Mutating an antibody Fv against a Helicobacter RelE family toxin

The surface covered by this antibody was mostly helical, with a stretch of strand along one side and a hydrophobic patch bordered by polar and charged side chains. It belonged to a RelE family toxin from a Helicobacter type II toxin-antitoxin system. Every structure and binding outcome here was a prediction, with no measured affinity behind it.

The target sequence: MSLGYKILINPKAKKQLQKLDFSLCQRIAKLFDTLQTIGNPRNKGKPLVANLAGFWRYRVGDWRIICEIVDSSNCIYVIDIRHRSEVYK

The starting Fv: VH: EVQLVQSGAEVKKPGASVKVSCKASGYTFIYYYIHWVRQAPGQGLEWIGGINPDDGRTFYRRKFQGRVTMTADTSTSTVYMELSSLRSEDTAVYYCARRLSPFESGFDYWGQGTLVTVSS VL: DVQVTQSPSSLSASVGDRVTITCRSSQSLDEYYPSFSISWYLHKPGKAPQLLIYEASNRASGVPDRFSGSGSGTDFTLTISSLQPEDFATYYCQQDDQFTSTFGQGTKVEIK

Co-folded model of the target and the binder:
């Protein structure tokens, strides 16, 4: 029985996460644990727009977790970790 | 300096229980998982389980499920592992260890080990 | 359930030799949260295990640079470029994730 989505972290995003301080890493890990158990991962976060339409964003403090949610395989792909000061076009 | 200091050696009879403590210092206790690993004489390292001290959530290797209980006391920065229904095969050195982070594998600091001897 | 298998189970070598130990996982270890790479430990009787390599290739603090790790996916390697007298020990690879951890069976490095 699957109650939620699997999370995959691409290598770039993994290296970004590894550079964050430990308290922030633990907060992000708790978000990921939650996302794996809530039936609909879109109940948290927000869709991205414009040139990033189709991607999803979660927020932890000043940091943004950019994801692609793939319903056909029940997977959330973490593709980028950005500080709020980094603007997407 | 990160330290994990374990309680002293124990001698037990089959059927008894043992409770080993692991006191952490030098870091923020609730930010790191603590794992337990044992080594029986002539054997390799065997993972037993671990605990998240922040919320008390535990995870045990299947072979120990039902015999092992891990707890954390945040007021003393101490983790406990209790193993019940002891058998002679449980004779081993028991280690606690700290995992690096949620996104990095590896146990970077280890306790000194606690010898538990189970004999009749 | 991820299984990890070390090769060889033991070896004999002389001081100065290059030593290579391999670790193979039963499934790819890239990308999957709660991730998931290989760590390497040195273990001597009467002492706690010592972390040598984490995340496949990063040396732990204080570990000499004669120790190096490499690999990804399913195949990982620990190399000791020039074996020293203090390196005669048993070496373990380890995979762990959020809920489980698996150690290889160990590789005993003995003096020839």
């Amino acid at each position: 029985m699957s109650l939620g989505y699997k999370i995959l972290i691409n290598p770039k995003a993994k290296k970004q996460l590894q550079k964050l301080d430990f308290s922030l890493c633990q907060r992000i890990a708790k978000l990921f644990d939650t996302l794996q158990t809530i039936g609909n991962p879109r109940n948290k976060g927000k869709p991205l727009v414009a040139n990033l339409a189709g991607f999803w964003r979660y927020r932890v403090g000043d940091w943004r977790i950019i994801c692609e949610i793939v319903d056909s395989s029940n997977c959330i792909y973490v593709i980028d970790i950005r500080h709020r000061s980094e603007v997407y076009k | 300096e990160v330290q994990l200091v374990q309680s002293g050696a124990e001698v037990k009879k089959p059927g008894a229980s043992v409770k080993v403590s692991c006191k952490a210092s030098g870091y923020t206790f609730i930010y790191y998982y603590i794992h337990w690993v044992r080594q029986a004489p002539g054997q390799g390292l065997e993972w037993i389980g671990g605990i998240n001290p922040d919320d008390g959530r535990t995870f045990y290797r299947r072979k120990f499920q039902g015999r092992v209980t891990m707890t954390a006391d945040t007021s003393t920065s101490t983790v406990y592992m209790e193993l019940s229904s002891l058998r002679s095969e449980d004779t081993a050195v028991y280690y606690c260890a700290r995992r690096l982070s949620p996104f990095e594998s590896g146990f970077d600091y280890w306790g000194q080990g606690t010898l538990v001897t189970v004999s009749s | 359930d991820v299984q990890v298998t070390q090769s060889p189970s033991s070896l004999s070598a002389s001081v100065g030799d290059r030593v290579t130990i391999t670790c193979r996982s039963s499934q790819s270890l890239d990308e999957y949260y709660p991730s998931f790479s290989i760590s390497w430990y040195l273990h001597k009787p009467g002492k706690a295990p010592q972390l040598l390599i984490y995340e496949a290739s990063n040396r732990a603090s204080g570990v000499p640079d004669r120790f190096s790790g490499s690999g990804s996916g399913t195949d990982f390697t620990l190399t000791i470029s020039s074996l020293q007298p203090e390196d005669f020990a048993t070496y373990y690879c380890q995979q762990d994730d959020q809920f489980t951890s698996t150690f290889g069976q160990g590789t005993k490095v003995e003096i020839k």

Residues were numbered sequentially along each chain, without an antibody numbering scheme. Heavy and light denote the binder's two chains, and the parent means the best design at the time.

At the start, heavy Phe103 in CDR-H3 lay against target Ile9, Leu17, Cys25, Ile28, Ala29 and Phe32. CDR-L1 made backbone hydrogen bonds with the target strand at Ile7 and Ile9. Salt bridges joined heavy Asp54 to target Lys30 and light Glu55 to target Lys14.

1. Heavy Asp55Asn removed the charge from a CDR-H2 residue that had no lasting contact with the target. Predicted affinity decreased sharply, and the variant could not be placed on the target with confidence. The contacts did not explain why so small a change cost so much.

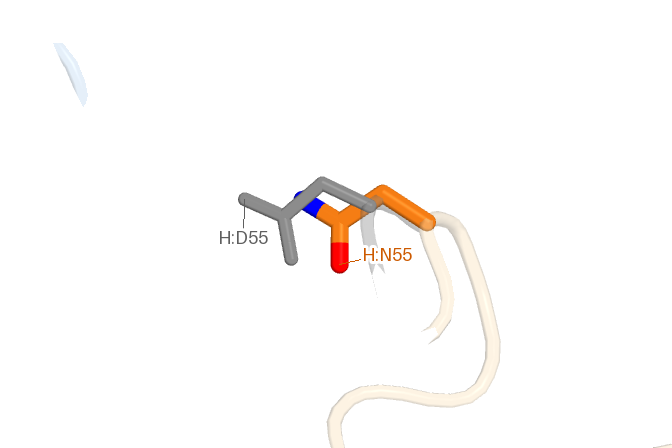
Heavy Asp55Asn, with the old side chain in gray and the new in orange; target residues, blue in these close-ups, were too distant to draw. These views use one predicted model apiece and draw its polar contacts as dashes; only those that persist from model to model count as bonds in the text.

2. Heavy Tyr31Asp/light Glu31Ser changed the first CDR of each chain. The tyrosine had rested on target Ser23 and Gln26, with a backbone hydrogen bond to the latter, and the glutamate had paired backbone to backbone with target Ile9. Predicted affinity was essentially unchanged, so the parent stayed. Heavy Asp31 now touched target Phe22, while heavy Tyr32 lost its contact there. Light Ser31 kept the backbone pairing and added a hydrogen bond to the backbone of target Ile9. Gains and losses may have cancelled.

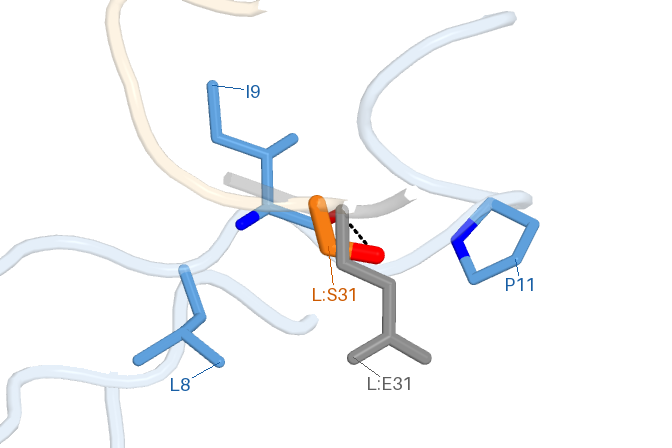
Light Glu31Ser with target Leu8, Ile9 and Pro11.

3. Light Tyr32Phe/Glu55Ile altered a CDR-L1 ring that lay against target Lys6 and Leu8, along with the CDR-L2 acid paired with target Lys14. The result was a decrease in predicted affinity, and no reliable binding geometry emerged. Isoleucine cannot form the salt bridge, which made it a plausible cause, but the two mutations were never separated.

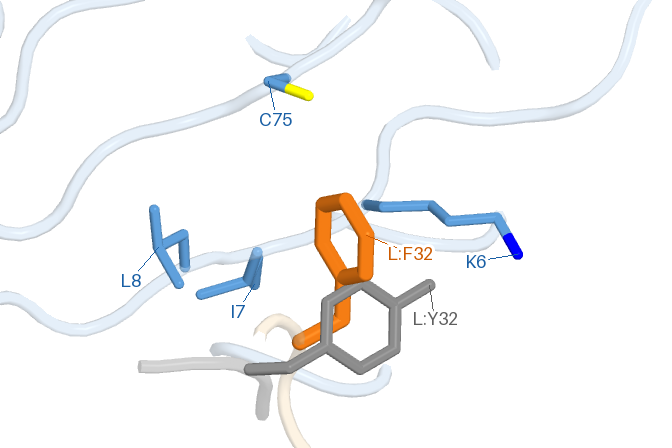
Light Tyr32Phe with target Lys6, Ile7, Leu8 and Cys75.

4. Heavy Leu100Ala shortened a CDR-H3 side chain that only grazed target Phe22. Predicted affinity held about level, and the mutation was not kept. Alanine made the same marginal contact, suggesting that the rest of the leucine had contributed little.

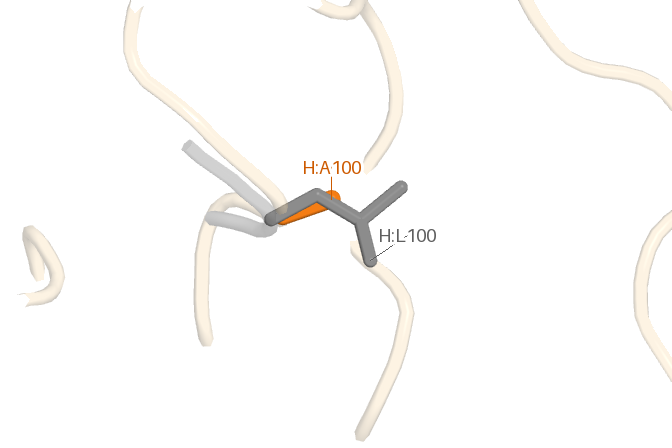
Heavy Leu100Ala, with no target residue near enough to draw.

5. Light Gln98Tyr put an aromatic ring in CDR-L3, where glutamine had hydrogen-bonded to target Asp33. Predicted affinity decreased, and the variant's placement was uncertain. Tyrosine can also donate a hydrogen bond, but its rigid ring may have been unable to put the hydroxyl where the amide had been.

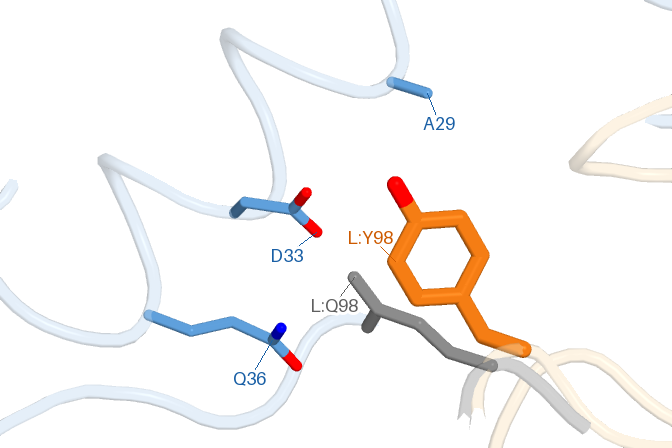
Light Gln98Tyr laid onto the parent's pose, with target Ala29, Asp33 and Gln36.

6. Heavy Arg57Phe exchanged a positive charge for a hydrophobic ring at a CDR-H2 position with no consistent target contact. This brought a decrease in predicted affinity. No dependable pose was found, and the contacts offered no reason for the loss.

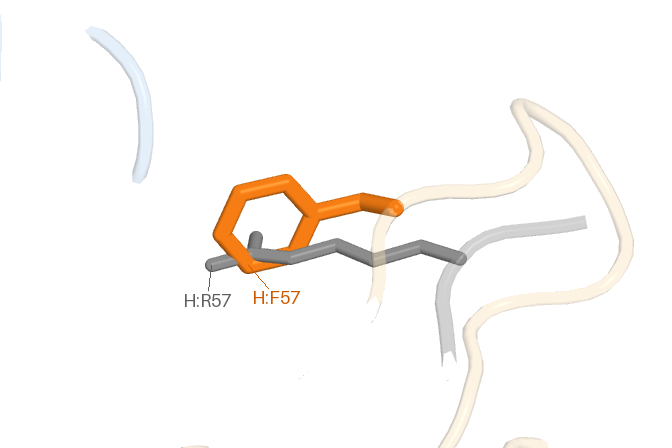
Heavy Arg57Phe, with no target residue within drawing distance.

7. Heavy Arg57Phe/light Pro34Asp combined that same mutation with one in CDR-L1. Neither original residue had steadily touched the target. Predicted affinity increased, and this variant became the parent. The Fv shifted, bringing heavy Phe57 against target Asp33, Gln36 and Thr37, and light Asp34 against target Leu8. Heavy Asn52 gained a hydrogen bond to target Asp33, and heavy Asp54 gained one to target Gln26. In exchange, heavy Asp55 came near the like-charged target Asp33, heavy Pro102 left target Gln26, and the backbone hydrogen bonds of heavy Tyr31 and light Glu31 disappeared. Since the phenylalanine alone had been unfavorable, replacing the proline perhaps freed CDR-L1 to allow a pose in which the ring could reach the helix. Light Pro34Asp was never tried alone, so its own share remained unknown.

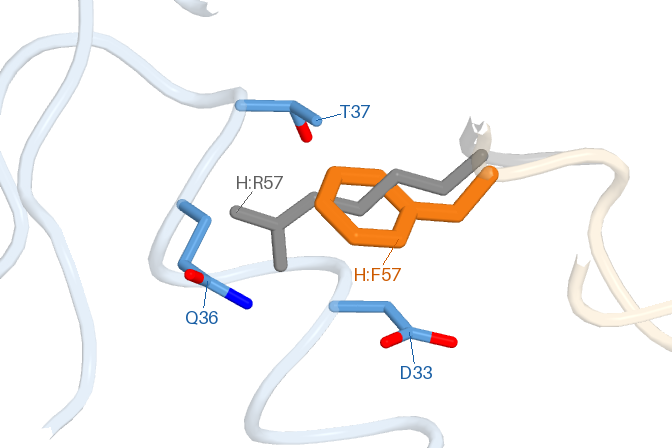
Heavy Arg57Phe with target Asp33, Gln36 and Thr37, the earlier binder laid onto the variant's pose.

8. Heavy Asp55Glu/Leu100Asn lengthened the acid that now lay against target Lys30 and Asp33, and put a polar residue in place of the leucine brushing target Phe22. Against the new parent, predicted affinity decreased. Heavy Glu55 formed a salt bridge with target Lys30, but heavy Asn100 had no stable contact, and heavy Asp54 lost its hydrogen bond to target Gln26. Either mutation could have been responsible, and an added salt bridge was no guarantee of a gain.

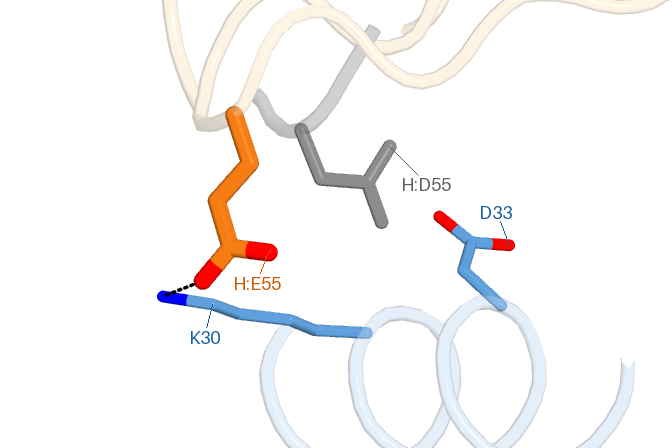
Heavy Asp55Glu with target Lys30 and Asp33.

9. Heavy Asp55Arg/Glu104Asp reversed the charge beside target Lys30 and Asp33 and shortened a CDR-H3 acid that rested on target Gln18. There was no clear change in predicted affinity, and the parent was retained. Heavy Asp104 and light Glu55 formed hydrogen bonds to target Gln18. At target Gln26, heavy Pro102 regained contact while heavy Asp54 lost its bond. Heavy Arg55 lay beside target Lys30, so the reversal probably traded one repulsion for another.

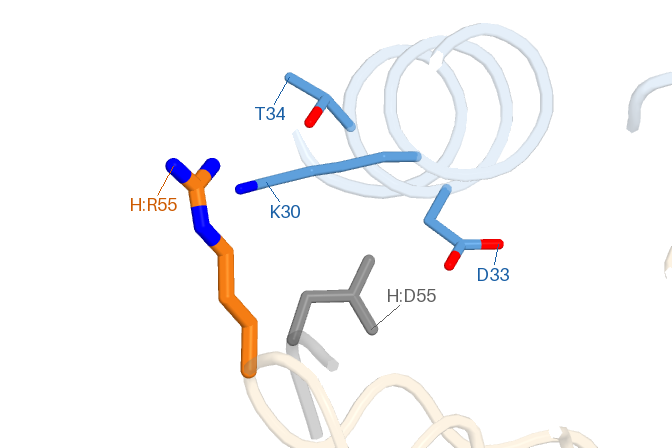
Heavy Asp55Arg with target Lys30, Asp33 and Thr34.

10. Heavy Tyr31Asp came on its own this time, replacing a ring that touched target Phe22, Ser23 and Gln26 in the shifted pose. The variant showed an increase in predicted affinity and was carried forward as the parent. The aspartate stayed against target Phe22 and Gln26, hydrogen-bonding to the glutamine through both backbone and side chain. Heavy Pro102 also returned to that glutamine, although heavy Asp54 lost its bond there. A small hydrogen-bond acceptor seemed to suit the target's amide. These bonds had been absent in variant 2, so the benefit may have depended on the new pose.

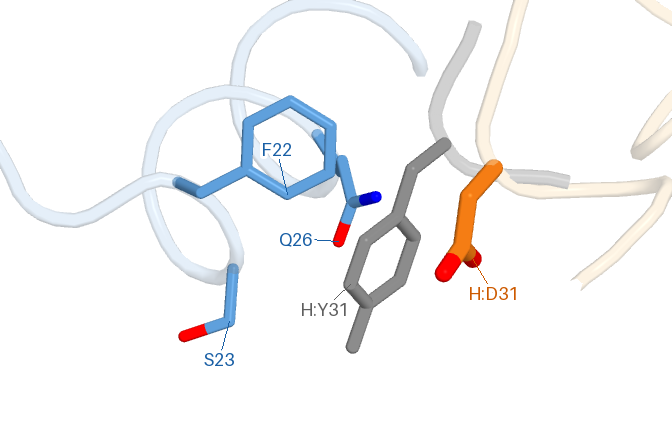
Heavy Tyr31Asp with target Phe22, Ser23 and Gln26.

11. Heavy Phe103Trp enlarged the ring seated among target Ile9, Leu17, Cys25, Ile28, Ala29 and Phe32. Predicted affinity decreased steeply. Tryptophan kept all those neighbors and the backbone hydrogen bond to target Gln18, and it also leaned on that glutamine. Next door, however, heavy Pro102 lost contact with target Cys25 and Gln26. The patch was probably already well filled, so that extra bulk lifted part of the loop away.

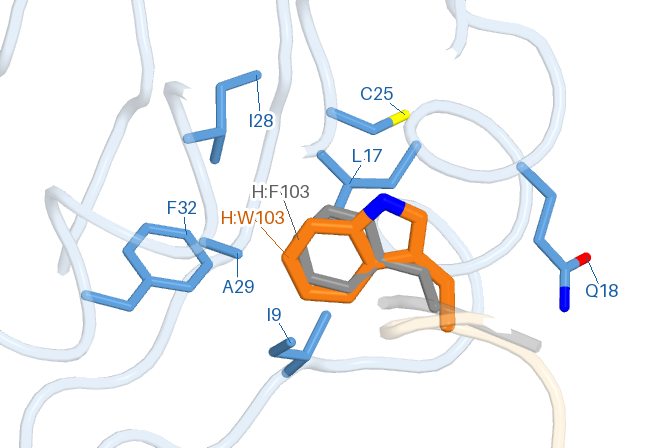
Heavy Phe103Trp with target Ile9, Leu17, Gln18, Cys25, Ile28, Ala29 and Phe32.

12. Heavy Asp54Tyr/Phe57Met replaced two CDR-H2 residues, the salt-bridge partner of target Lys30 and the ring lying on target Asp33, Gln36 and Thr37. A large decrease in predicted affinity followed. Tyrosine touched and hydrogen-bonded to the lysine but offered no opposite charge, and methionine no longer reached target Gln36. Farther off, heavy Asp31 lost its packing and side-chain bond to target Gln26, and heavy Pro102 left target Cys25. Lost charge pairing and looser packing could both have contributed.

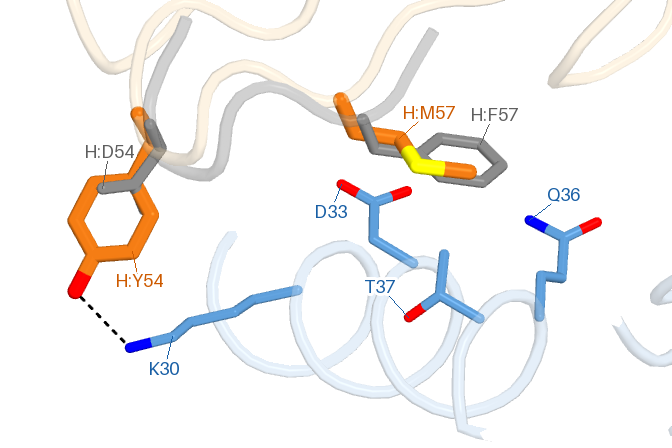
Heavy Asp54Tyr/Phe57Met with target Lys30, Asp33, Gln36 and Thr37.

13. Heavy Asp54Tyr alone changed the partner of target Lys30 while leaving heavy Phe57 in place. Again, predicted affinity decreased greatly. The tyrosine rested against the lysine without a salt bridge, and heavy Pro102 lost touch with target Gln26. This mutation was thus enough for a large loss, probably because a bulky neutral ring could not stand in for a compact negative charge.

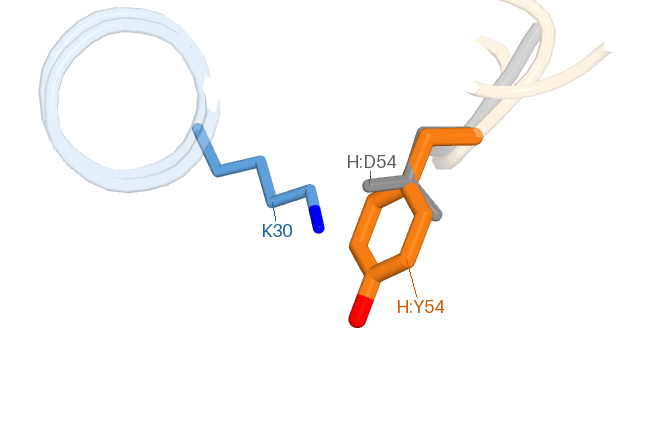
Heavy Asp54Tyr with target Lys30.

14. Heavy Asn52Ala/light Tyr32Leu removed the CDR-H2 amide that hydrogen-bonded to target Asp33, together with a CDR-L1 ring that no longer had a regular target contact. Predicted affinity decreased by a wide margin, and the complex had no trustworthy pose. The missing hydrogen bond was the more direct suspect, though the leucine might also have disturbed its own loop.

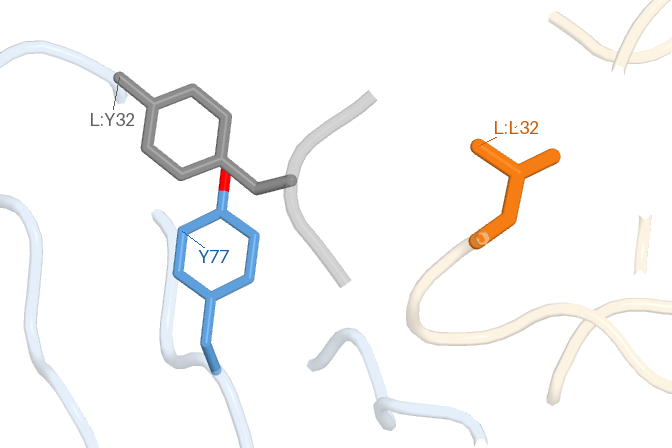
Light Tyr32Leu laid onto the parent's pose, with target Tyr77.

15. Heavy Asn52Val changed only that partner of target Asp33, giving it a branched, nonpolar side chain of similar size. The decrease in predicted affinity was large, and the Fv could not be reliably positioned. Valine, like alanine, has no side-chain donor, which supported the idea that this position needed to hydrogen-bond to the target's carboxylate.

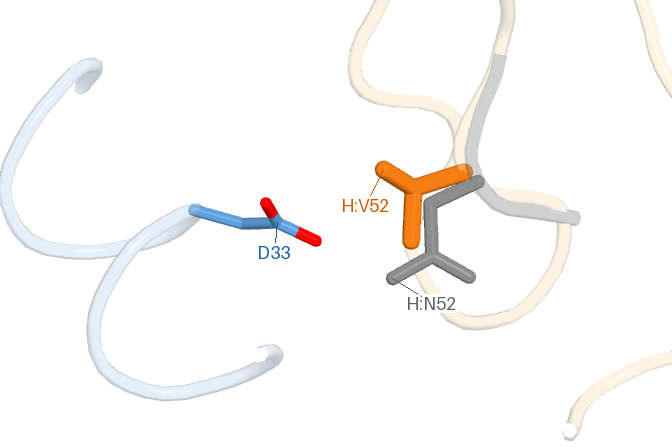
Heavy Asn52Val laid onto the parent's pose, with target Asp33.

16. Light Ser35Ala/Phe99Tyr took a hydroxyl from CDR-L1 and added one to CDR-L3. The serine had touched target Pro11 and hydrogen-bonded to the backbone of target Ile9, while the phenylalanine had lain against target Gln36. Predicted affinity stayed much the same, and neither mutation was adopted. Tyrosine kept the packing and added hydrogen bonds to target Asp33 and Gln36. Alanine gave up the serine's contacts but made a backbone hydrogen bond to target Lys14. Light Asp34 and Phe36 picked up target Leu8 and Lys14, respectively, while heavy Pro102 left target Gln26. The exchanges appeared to balance.

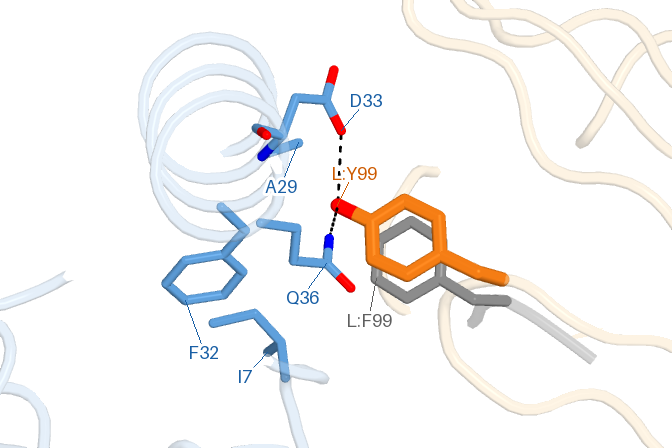
Light Phe99Tyr with target Ile7, Ala29, Phe32, Asp33 and Gln36.

17. Heavy Phe103Pro/light Tyr33Leu replaced the ring on the hydrophobic patch and a CDR-L1 ring that by now rested on target Tyr77. Predicted affinity decreased severely, with no convincing pose for the complex. Proline probably left much of the patch uncovered and may have bent CDR-H3, but its effect could not be separated from that of the leucine.

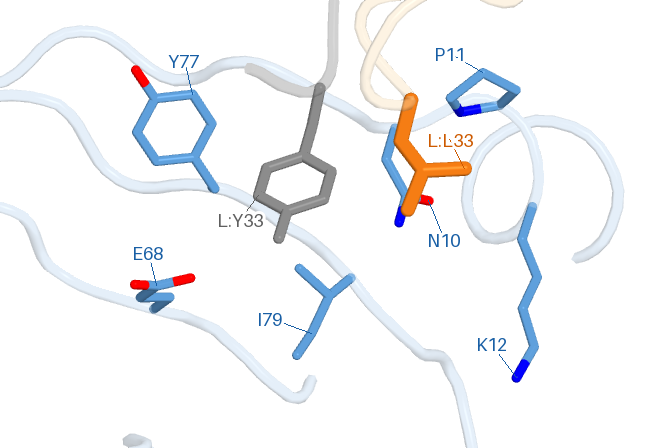
Light Tyr33Leu laid onto the parent's pose, with target Asn10, Pro11, Lys12, Glu68, Tyr77 and Ile79.

The best design overall was variant 10, carrying heavy Tyr31Asp/heavy Arg57Phe/light Pro34Asp. It showed a large increase in predicted affinity over the starting Fv, and its interface was modelled with moderate confidence.

Its sequence: VH: EVQLVQSGAEVKKPGASVKVSCKASGYTFIDYYIHWVRQAPGQGLEWIGGINPDDGFTFYRRKFQGRVTMTADTSTSTVYMELSSLRSEDTAVYYCARRLSPFESGFDYWGQGTLVTVSS VL: DVQVTQSPSSLSASVGDRVTITCRSSQSLDEYYDSFSISWYLHKPGKAPQLLIYEASNRASGVPDRFSGSGSGTDFTLTISSLQPEDFATYYCQQDDQFTSTFGQGTKVEIK

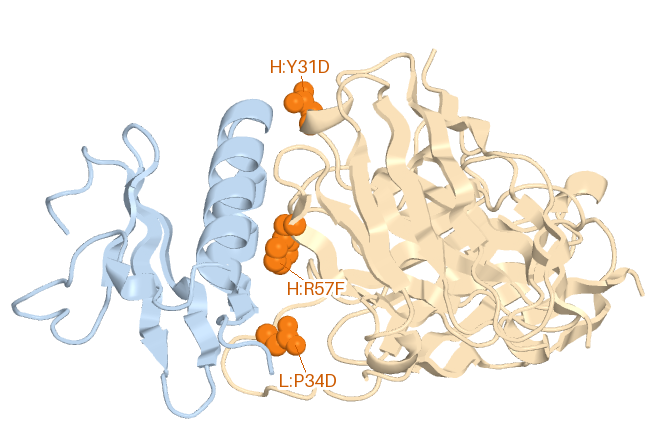
The final complex, with the target in pale blue, the binder in pale orange and the side chains that differed from the start as orange spheres.

So what did this target want from a binder? At the center, the predictions favored phenylalanine at heavy 103 on the hydrophobic patch, with heavy Pro102 close against the neighboring helix. Along that helix they favored compact polar partners: aspartate at heavy 31 for target Gln26, an acid at heavy 54 for target Lys30, and an amide donor at heavy 52 for target Asp33. Phenylalanine at heavy 57 covered target Asp33, Gln36 and Thr37, but was favored only in the company of light Asp34. Light Glu55 kept its salt bridge to target Lys14 and seemed worth preserving, although it was never mutated alone.

The predictions argued most clearly against a larger ring at heavy 103, a bulky neutral residue at heavy 54 and a nonpolar one at heavy 52. In the starting design they also disfavored asparagine at heavy 55 and tyrosine at light 98. Variants with extra hydrogen bonds from heavy 104 or light 99 brought no net gain, so the predictions favored keeping the central fit and its polar partners over simply adding contacts.